# Side-chain recognition between a nanobody and a RelE family toxin

The starting design was a nanobody (VHH) modelled against a RelE family toxin from a type II toxin-antitoxin system of the Burkholderiaceae. All structures and effects reported here are computed predictions, plausible but never checked by experiment.

Target sequence: MKTCELKFHPVAKNEWYELDAEVRRQMKKKLGERLKNPHVKSARLRDMPGCFYKIKLKTVGYRLVYEVVGEDAEIVVWAIGKRERNQAYLSAKRRTDSVG

Starting nanobody: QVQLVQSGGGLVQAGGSLRLSCAASVRNFSIYALGWYRQAPGKQRELVADIIGSNSTNYADSGKGRFTISRDNAKNTVYLQMNRLKPEDTAVYYCHAEELGNPSNSAWGQGTQVTVSS

A model of the two together, with the target as the first chain:
């Protein structure tokens, strides 16, 4: 099985580099794991059209939302944000709603 | 195990351009975060630019607007295009690669000297 390519939505790119270095380091680790095994059943976001998943960093309260595209060819990071206001999910939904 | 081989450096006049290259011996180049660093005599190694994924780039202020990082996953290569070079850019430049999700699988390139004369 080939490993996924990684791409960022332009706004998610900014959110990535705005993270504290420690948060970004933890997110890099989780994202690398997902690039090898992108479909994590317990992380699936069923309210979105397509194969969307979340990554949670429990100790620092951040989430990342990604989509798996093209039969596991690509992970697209749509949003990153703090857990408290469901920021990442709402941002990802807004950014993808033009599909809908 | 990641091995990185650098090329491109050298002596250039102020205002000139150089392109640094760093080729990796890996199967899954796309899962590596890549960066360029530099170290001038008597200074700590500092980040110049990094890239994660195909399109997420970040630049240190010292080179922003003049330097461009890019990657070609088909060639397992990361580049640093340096334009409008200044004497202050004189340093040894190092590429760095780190496998996402496995930070112990990382490596530095051998370093290449960039010297910018006034």
């Amino acid at each position: 099985m080939k490993t996924c390519e990684l791409k960022f939505h332009p706004v998610a790119k900014n959110e990535w580099y705005e993270l504290d270095a420690e948060v970004r380091r933890q997110m890099k680790k989780k994202l690398g794991e997902r690039l090898k095994n992108p479909h994590v059943k317990s992380a699936r976001l069923r309210d979105m059209p397509g194969c969307f998943y979340k990554i949670k960093l429990k100790t620092v309260g951040y989430r990342l939302v990604y989509e798996v595209v093209g039969e596991d060819a690509e992970i697209v990071v749509w949003a990153i944000g703090k857990r408290e206001r469901n920021q990442a999910y709402l941002s990802a939904k807004r950014r993808t709603d033009s599909v809908g | 195990q990641v091995q990185l081989v650098q090329s491109g450096g050298g002596l250039v006049q102020a205002g000139g351009s150089l392109r640094l290259s760093c080729a990796a011996s890996v199967r899954n180049f796309s899962i590596y975060a890549l960066g360029w660093y530099r170290q001038a005599p008597g200074k700590q190694r500092e980040l110049v630019a990094d890239i994660i994924g195909s399109n997420s780039t970040n630049y240190a202020d010292s080179g922003k607007g003049r330097f461009t990082i890019s990657r070609d996953n088909a060639k397992n290569t990361v580049y640093l295009q340096m334009n409008r070079l200044k004497p202050e850019d004189t340093a040894v430049y190092y590429c760095h690669a780190e496998e996402l999700g496995n930070p112990s699988n990382s490596a530095w390139g051998q370093g290449t000297q960039v010297t910018v004369s006034s």

Numbering is sequential along each chain, with no antibody scheme applied, and all mutations are in the nanobody.

The nanobody sat across the target's N-terminal strand and neighbouring helices. In CDR2, Ile52 rested against target Leu6, Phe8 and Trp16, while Ser54 and Asn55 hydrogen-bonded to the strand backbone at target Leu6 and Phe8, respectively. Binder Asp50, Ser56, Thr57 and Asn58 lay along the helix bearing target Lys13 and Tyr17. Ile31 of CDR1 met target Thr3 and Leu35, and framework Asn73 hydrogen-bonded to target Glu5. In CDR3, Glu99 formed a salt bridge with target Lys36, and Leu100 leaned on target Lys28. This design served as the initial running best.

1. The variant p.Ile52Met + p.Gly101Pro was a far poorer predicted binder than the start and could not be placed reliably on the target. Binder Ile52 had occupied the hydrophobic patch of target Leu6, Phe8 and Trp16, while Gly101 had only grazed target Lys28, Lys29 and Gly32. Methionine is more flexible than isoleucine and proline restricts the backbone, but the pair did not reveal which change mattered.

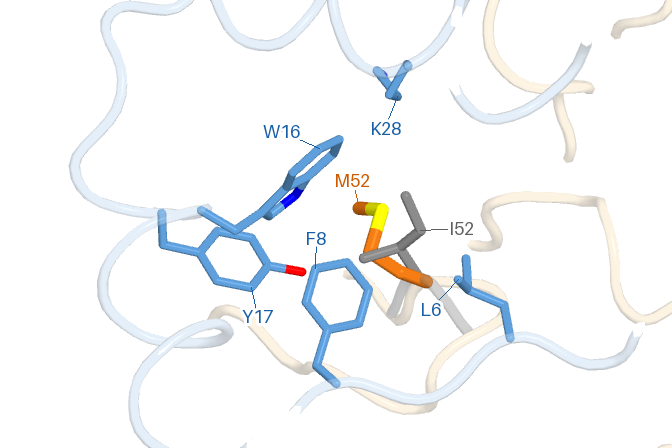
The p.Ile52Met site laid onto the earlier pose near target Leu6, Phe8 and Trp16, with the old side chain gray, the new one orange and target residues blue. Only one of the repeated predictions is pictured each time, with dashes for its possible hydrogen bonds; the text follows the consensus of the predictions, so the two can differ.

2. Combining p.Ile52Val + p.Gly53Phe also gave a much poorer predicted binder, with no dependable binding mode. Valine offered less surface to the target's hydrophobic patch, and phenylalanine put a ring where binder Gly53 had just skimmed target Leu6. Underfilling, crowding or both may have been responsible.

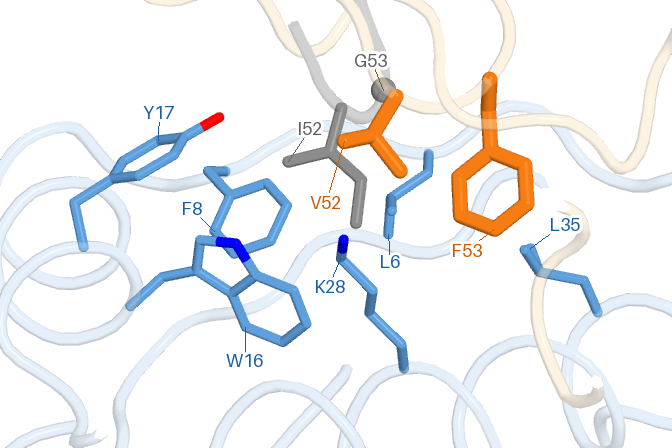
The p.Ile52Val + p.Gly53Phe sites with target Leu6, Phe8 and Trp16.

3. With p.Leu100Arg + p.Gly101Asp, the nanobody was a far poorer predicted binder, and its position became uncertain. Binder Leu100 had lain against target Lys28, with Gly101 close to the same helix. Arginine might be repelled by the lysines there, and aspartate by target Glu33, but neither mutation was tested alone.

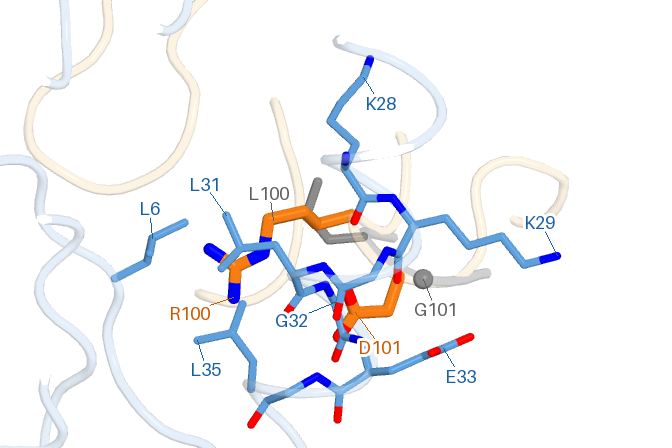
The p.Leu100Arg + p.Gly101Asp sites laid onto the earlier pose beside target Lys28, Lys29, Gly32 and Glu33.

4. The pair p.Ile31Tyr + p.Ser54Val made a better predicted binder and became the running best. Binder Tyr31 kept the contacts with target Thr3 and Leu35, extended to Cys4 and Lys36, and hydrogen-bonded to the backbone of Cys4 and Leu35. Binder Val54 gave up serine's side-chain bond to target Leu6 but preserved the main-chain one and settled against target Glu5 and Lys7. Added surface at either site probably outweighed the losses, which included the bond from binder Asn73 to target Glu5.

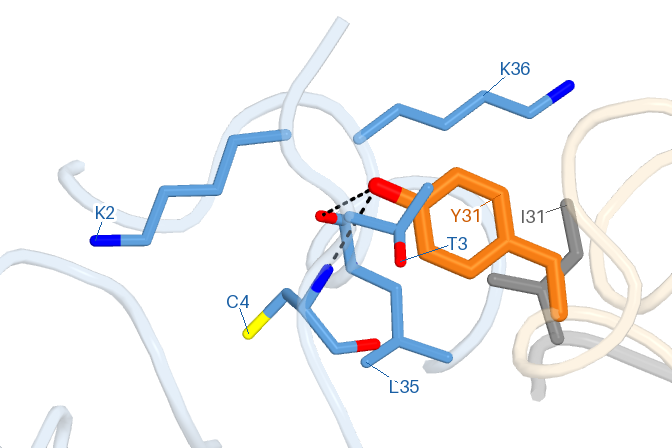
The p.Ile31Tyr site with target Thr3, Cys4, Leu35 and Lys36.

5. As a predicted binder, p.Tyr31Leu was about level with the running best, and tyrosine was retained. Leucine still touched target Thr3, Leu35 and Lys36, but lost the Cys4 contact and the hydrogen bonds. Nonpolar coverage therefore seemed more important here than the tyrosine hydroxyl.

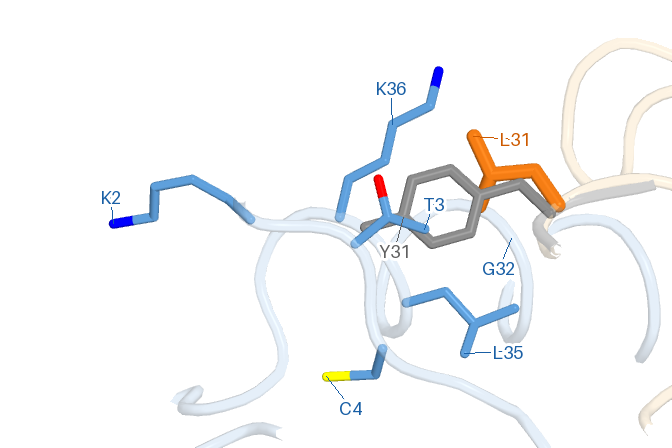
The p.Tyr31Leu site among target Thr3, Cys4, Leu35 and Lys36.

6. The mutation p.Ser56Asp yielded a poorer predicted binder. Aspartate kept serine's contacts with target Phe8 and Lys13 and its main-chain bond to target Tyr17. It even added a hydrogen bond to Tyr17, while the backbone of binder Asn55 gained one to target Lys13. The contacts thus did not explain the decline; one possibility is the cost of stripping water from a carboxylate beside aromatic rings.

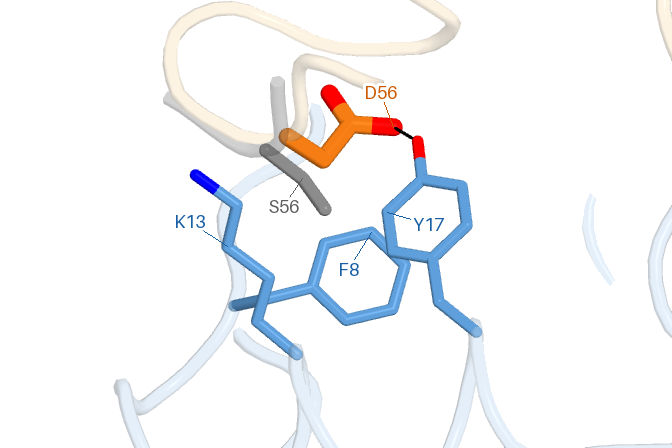
The p.Ser56Asp site with target Phe8, Lys13 and Tyr17.

7. The variant p.Ile52Leu + p.Gly53Arg + p.Val54Lys was a much poorer predicted binder, without a trustworthy pose. It altered consecutive binder residues that had faced the target's hydrophobic patch and strand. Long cationic side chains near target Lys7 could have caused crowding or repulsion, and the conservative leucine could not be judged in their company.

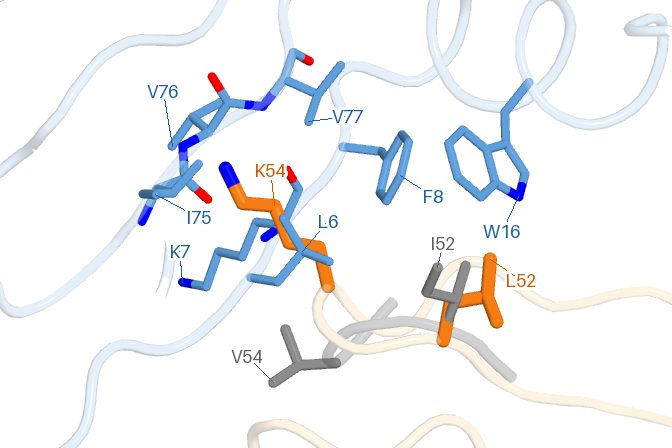
The p.Ile52Leu and p.Val54Lys sites laid onto the earlier pose near target Leu6, Lys7, Phe8 and Trp16.

8. A far poorer predicted binder also came from p.Tyr31His + p.Ile52Thr, for which no reliable complex emerged. Histidine shortened the side chain that had spanned target Thr3, Cys4, Leu35 and Lys36, and threonine brought a hydroxyl toward target Leu6, Phe8 and Trp16. Reduced hydrophobic burial at either site was a plausible cause.

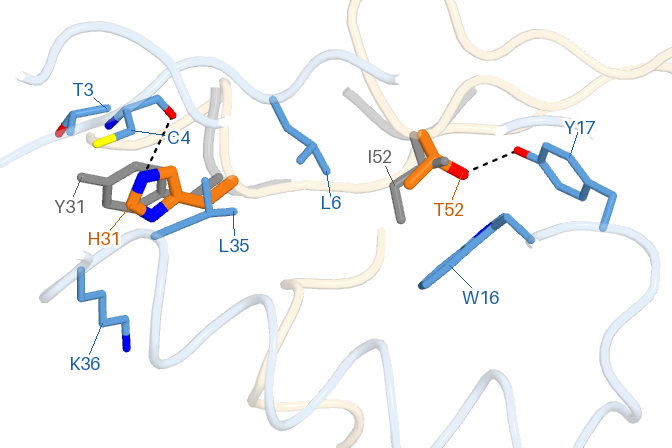
The p.Tyr31His + p.Ile52Thr sites with target Cys4, Leu6, Trp16 and Leu35.

9. On its own, p.Gly53Leu produced a far poorer predicted binder that the model could not seat with confidence. Binder Gly53 had made only glancing contact with target Leu6. Its value probably lay in allowing a close approach to the strand, or a loop conformation difficult for other residues. This mutation showed that a change at position 53 could suffice to unsettle the complex.

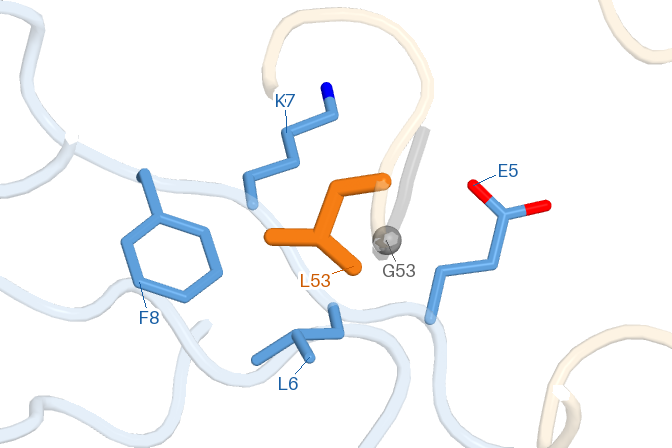
The p.Gly53Leu site laid onto the earlier pose along target Glu5, Leu6, Lys7 and Phe8.

10. The p.Asn55Trp variant was a much poorer predicted binder. Tryptophan still lay against target Lys7, but asparagine's hydrogen bond to the backbone of target Phe8 disappeared. A small amide appeared to suit the strand's exposed peptide groups better than a bulky ring did.

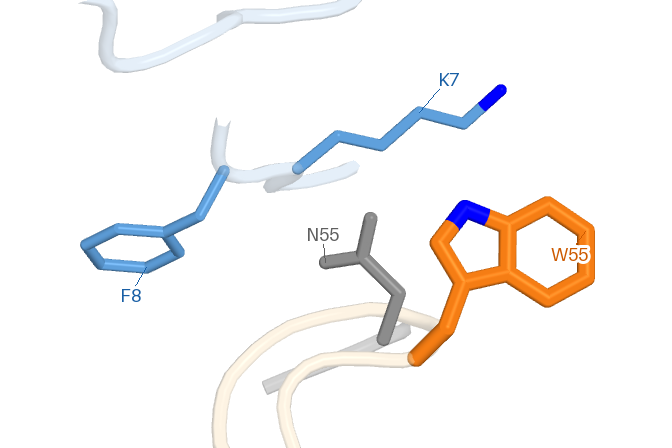
The p.Asn55Trp site beside target Lys7 and Phe8.

11. Together, p.Asp50Glu + p.Ile52Leu + p.Val54Trp gave a far poorer predicted binder. Binder Glu50 only brushed target Tyr17, to which aspartate had hydrogen-bonded. Trp54 kept the main-chain bond to target Leu6 and the Lys7 contact but left Glu5, whereas Leu52 preserved isoleucine's hydrophobic contacts. Elsewhere, binder Ser56 gained a bond to target Tyr17, and Tyr31 lost its bond to target Cys4. Positions 50 and 54 were the likelier culprits, though neither was isolated.

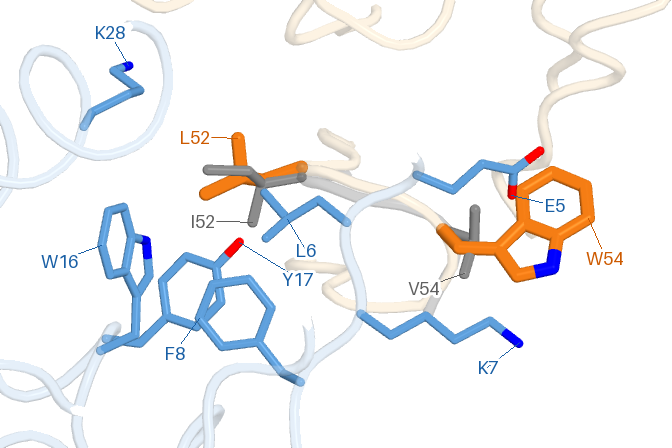
The p.Ile52Leu and p.Val54Trp sites with target Glu5, Leu6, Lys7, Phe8 and Trp16.

12. With p.Asn55Val, the design was again a much poorer predicted binder, this time lacking a settled pose. Valine is close to asparagine in size but has no side-chain group to bond with the backbone of target Phe8. Taken with the tryptophan result, this suggested a need for the amide's hydrogen bond, or for the turn geometry that asparagine permits.

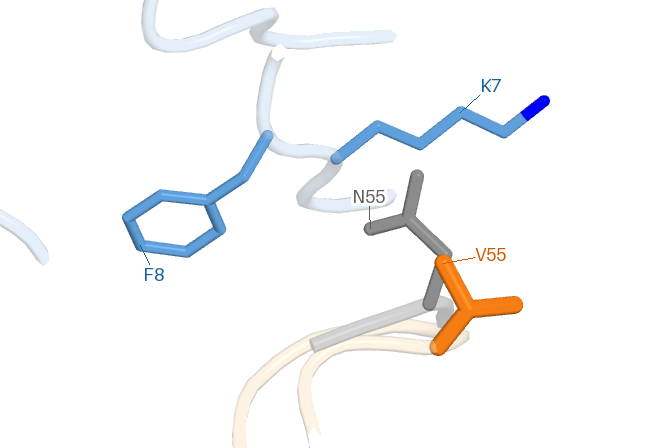
The p.Asn55Val site next to target Lys7 and Phe8.

13. The mutation p.Ser56Leu made a far better predicted binder and became the running best. Serine had touched target Phe8 and Lys13; leucine also nestled against Trp16 and Tyr17, though without the main-chain bond to Tyr17. Binder Asn55 gained contact with target Phe8 and a main-chain bond to Lys13, and binder Ser30 reached target Glu5. Binder Asp50 and Tyr31 lost their bonds to target Tyr17 and Cys4, respectively, and Ile52 drew away from target Leu6. Filling the aromatic hollow apparently outweighed these losses, consistent with aspartate's poorer showing there.

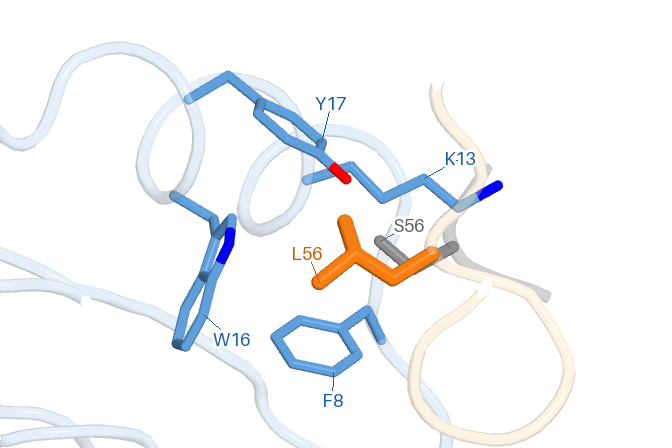
The p.Ser56Leu site with target Phe8, Lys13, Trp16 and Tyr17.

14. The combination p.Ala33Phe + p.Ile52Leu + p.Gly101Ser was a better predicted binder and took over as the running best. Binder Phe33 reached target Lys28, where alanine had made no lasting contact. Leu52 met target Leu6, Phe8, Trp16 and Lys28, whereas Ile52 by then held only Trp16. Ser101 replaced glycine's faint contacts by resting on target Gly32 and Glu33 and hydrogen-bonding to Lys36. Binder Leu100 lost contact with target Leu31. Each mutation added interface, so none could take sole credit.

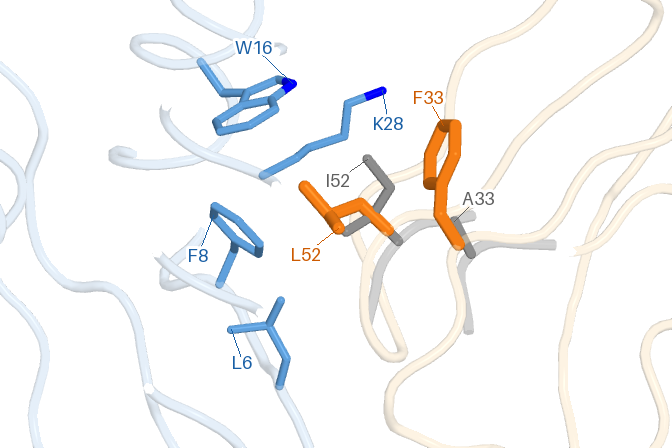
The p.Ala33Phe and p.Ile52Leu sites with target Leu6, Phe8, Trp16 and Lys28.

15. Restoring starting residues through p.Phe33Ala + p.Val54Ser + p.Ser101Gly gave a poorer predicted binder. Binder Ala33 no longer reached target Lys28. Ser54 regained its side-chain bond to target Leu6 but gave up Glu5 and Lys7. Gly101 lost the bond to target Lys36 and merely skirted the helix, while binder Leu100 left target Gly32. The result supported the larger side chains as a group without ranking them.

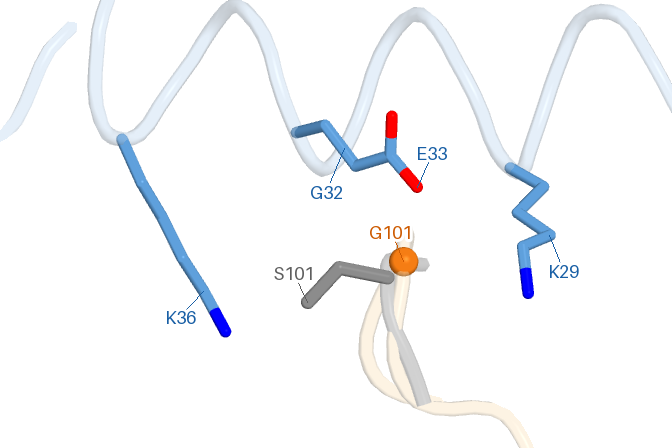
The p.Ser101Gly site near target Lys29, Gly32, Glu33 and Lys36.

16. The p.Ser30Thr variant was neither a better nor a poorer predicted binder to any clear degree, so serine stayed. Both residues hydrogen-bonded to the backbone of target Cys4. Binder Tyr31 lost its contact with target Thr3 and its bond to Leu35 at no evident cost, again suggesting some latitude in this part of CDR1.

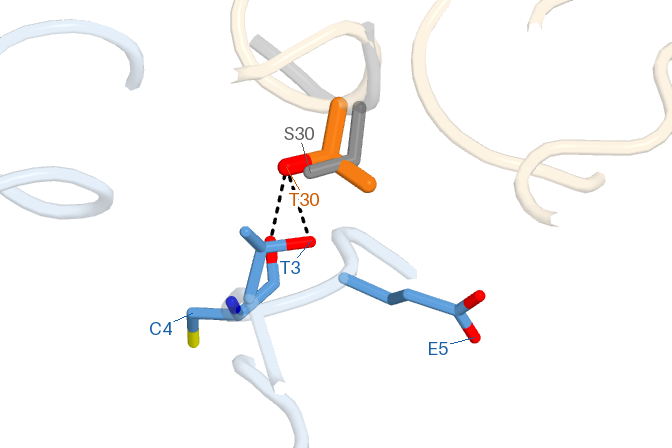
The p.Ser30Thr site with target Thr3, Cys4 and Glu5.

17. The pair p.Gly53Pro + p.Val54Ile was a far poorer predicted binder and had no well-defined placement. Isoleucine only modestly enlarged the valine lying between target Glu5 and Lys7. Proline, however, constrained the backbone next to binder residue 54 and its bond to target Leu6. Given the result with p.Gly53Leu, losing glycine was the more probable cause.

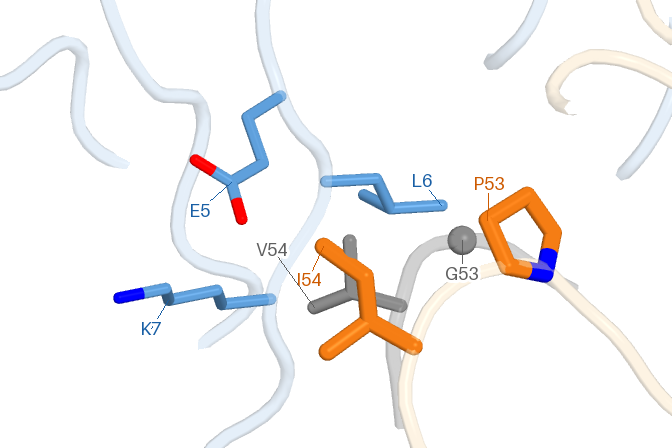
The p.Gly53Pro + p.Val54Ile sites along target Glu5, Leu6 and Lys7.

The best design overall was variant 14, a far better predicted binder than the start, with a confidently modelled interface. It carried p.Ile31Tyr + p.Ala33Phe + p.Ile52Leu + p.Ser54Val + p.Ser56Leu + p.Gly101Ser.

Final nanobody: QVQLVQSGGGLVQAGGSLRLSCAASVRNFSYYFLGWYRQAPGKQRELVADILGVNLTNYADSGKGRFTISRDNAKNTVYLQMNRLKPEDTAVYYCHAEELSNPSNSAWGQGTQVTVSS

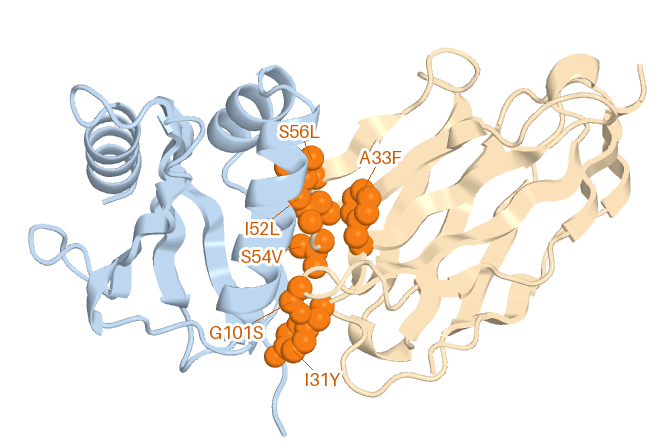
The whole final complex, with the target pale blue, the nanobody pale orange and the side chains that differ from the start shown as orange spheres.

For this target, the predictions favored a CDR2 that combined hydrophobic filling with hydrogen bonds to the strand backbone. The clearest gain came from leucine at binder position 56, against target Phe8, Trp16 and Tyr17. Leucine at 52 covered the adjoining patch, although it was never tested alone. Between them, the preferred residues were glycine at 53, valine at 54 with its main-chain bond to target Leu6, and asparagine at 55, bonded to the backbone of target Phe8.

Around this core, the models accepted serine or threonine at binder position 30 and tyrosine or leucine at 31. Phe33 and Leu100 covered target Lys28, while Glu99 and Ser101 supplied charged and polar partners for target Lys36; support for these came from contacts and combined mutations.

The predictions argued most directly against replacing binder Gly53, putting a hydrophobic residue at 55, or placing a negative charge at 56. Smaller or polar residues at 52, lysine or tryptophan at 54, and charges at 100 and 101 appeared only in poorer combinations and warrant more tentative caution.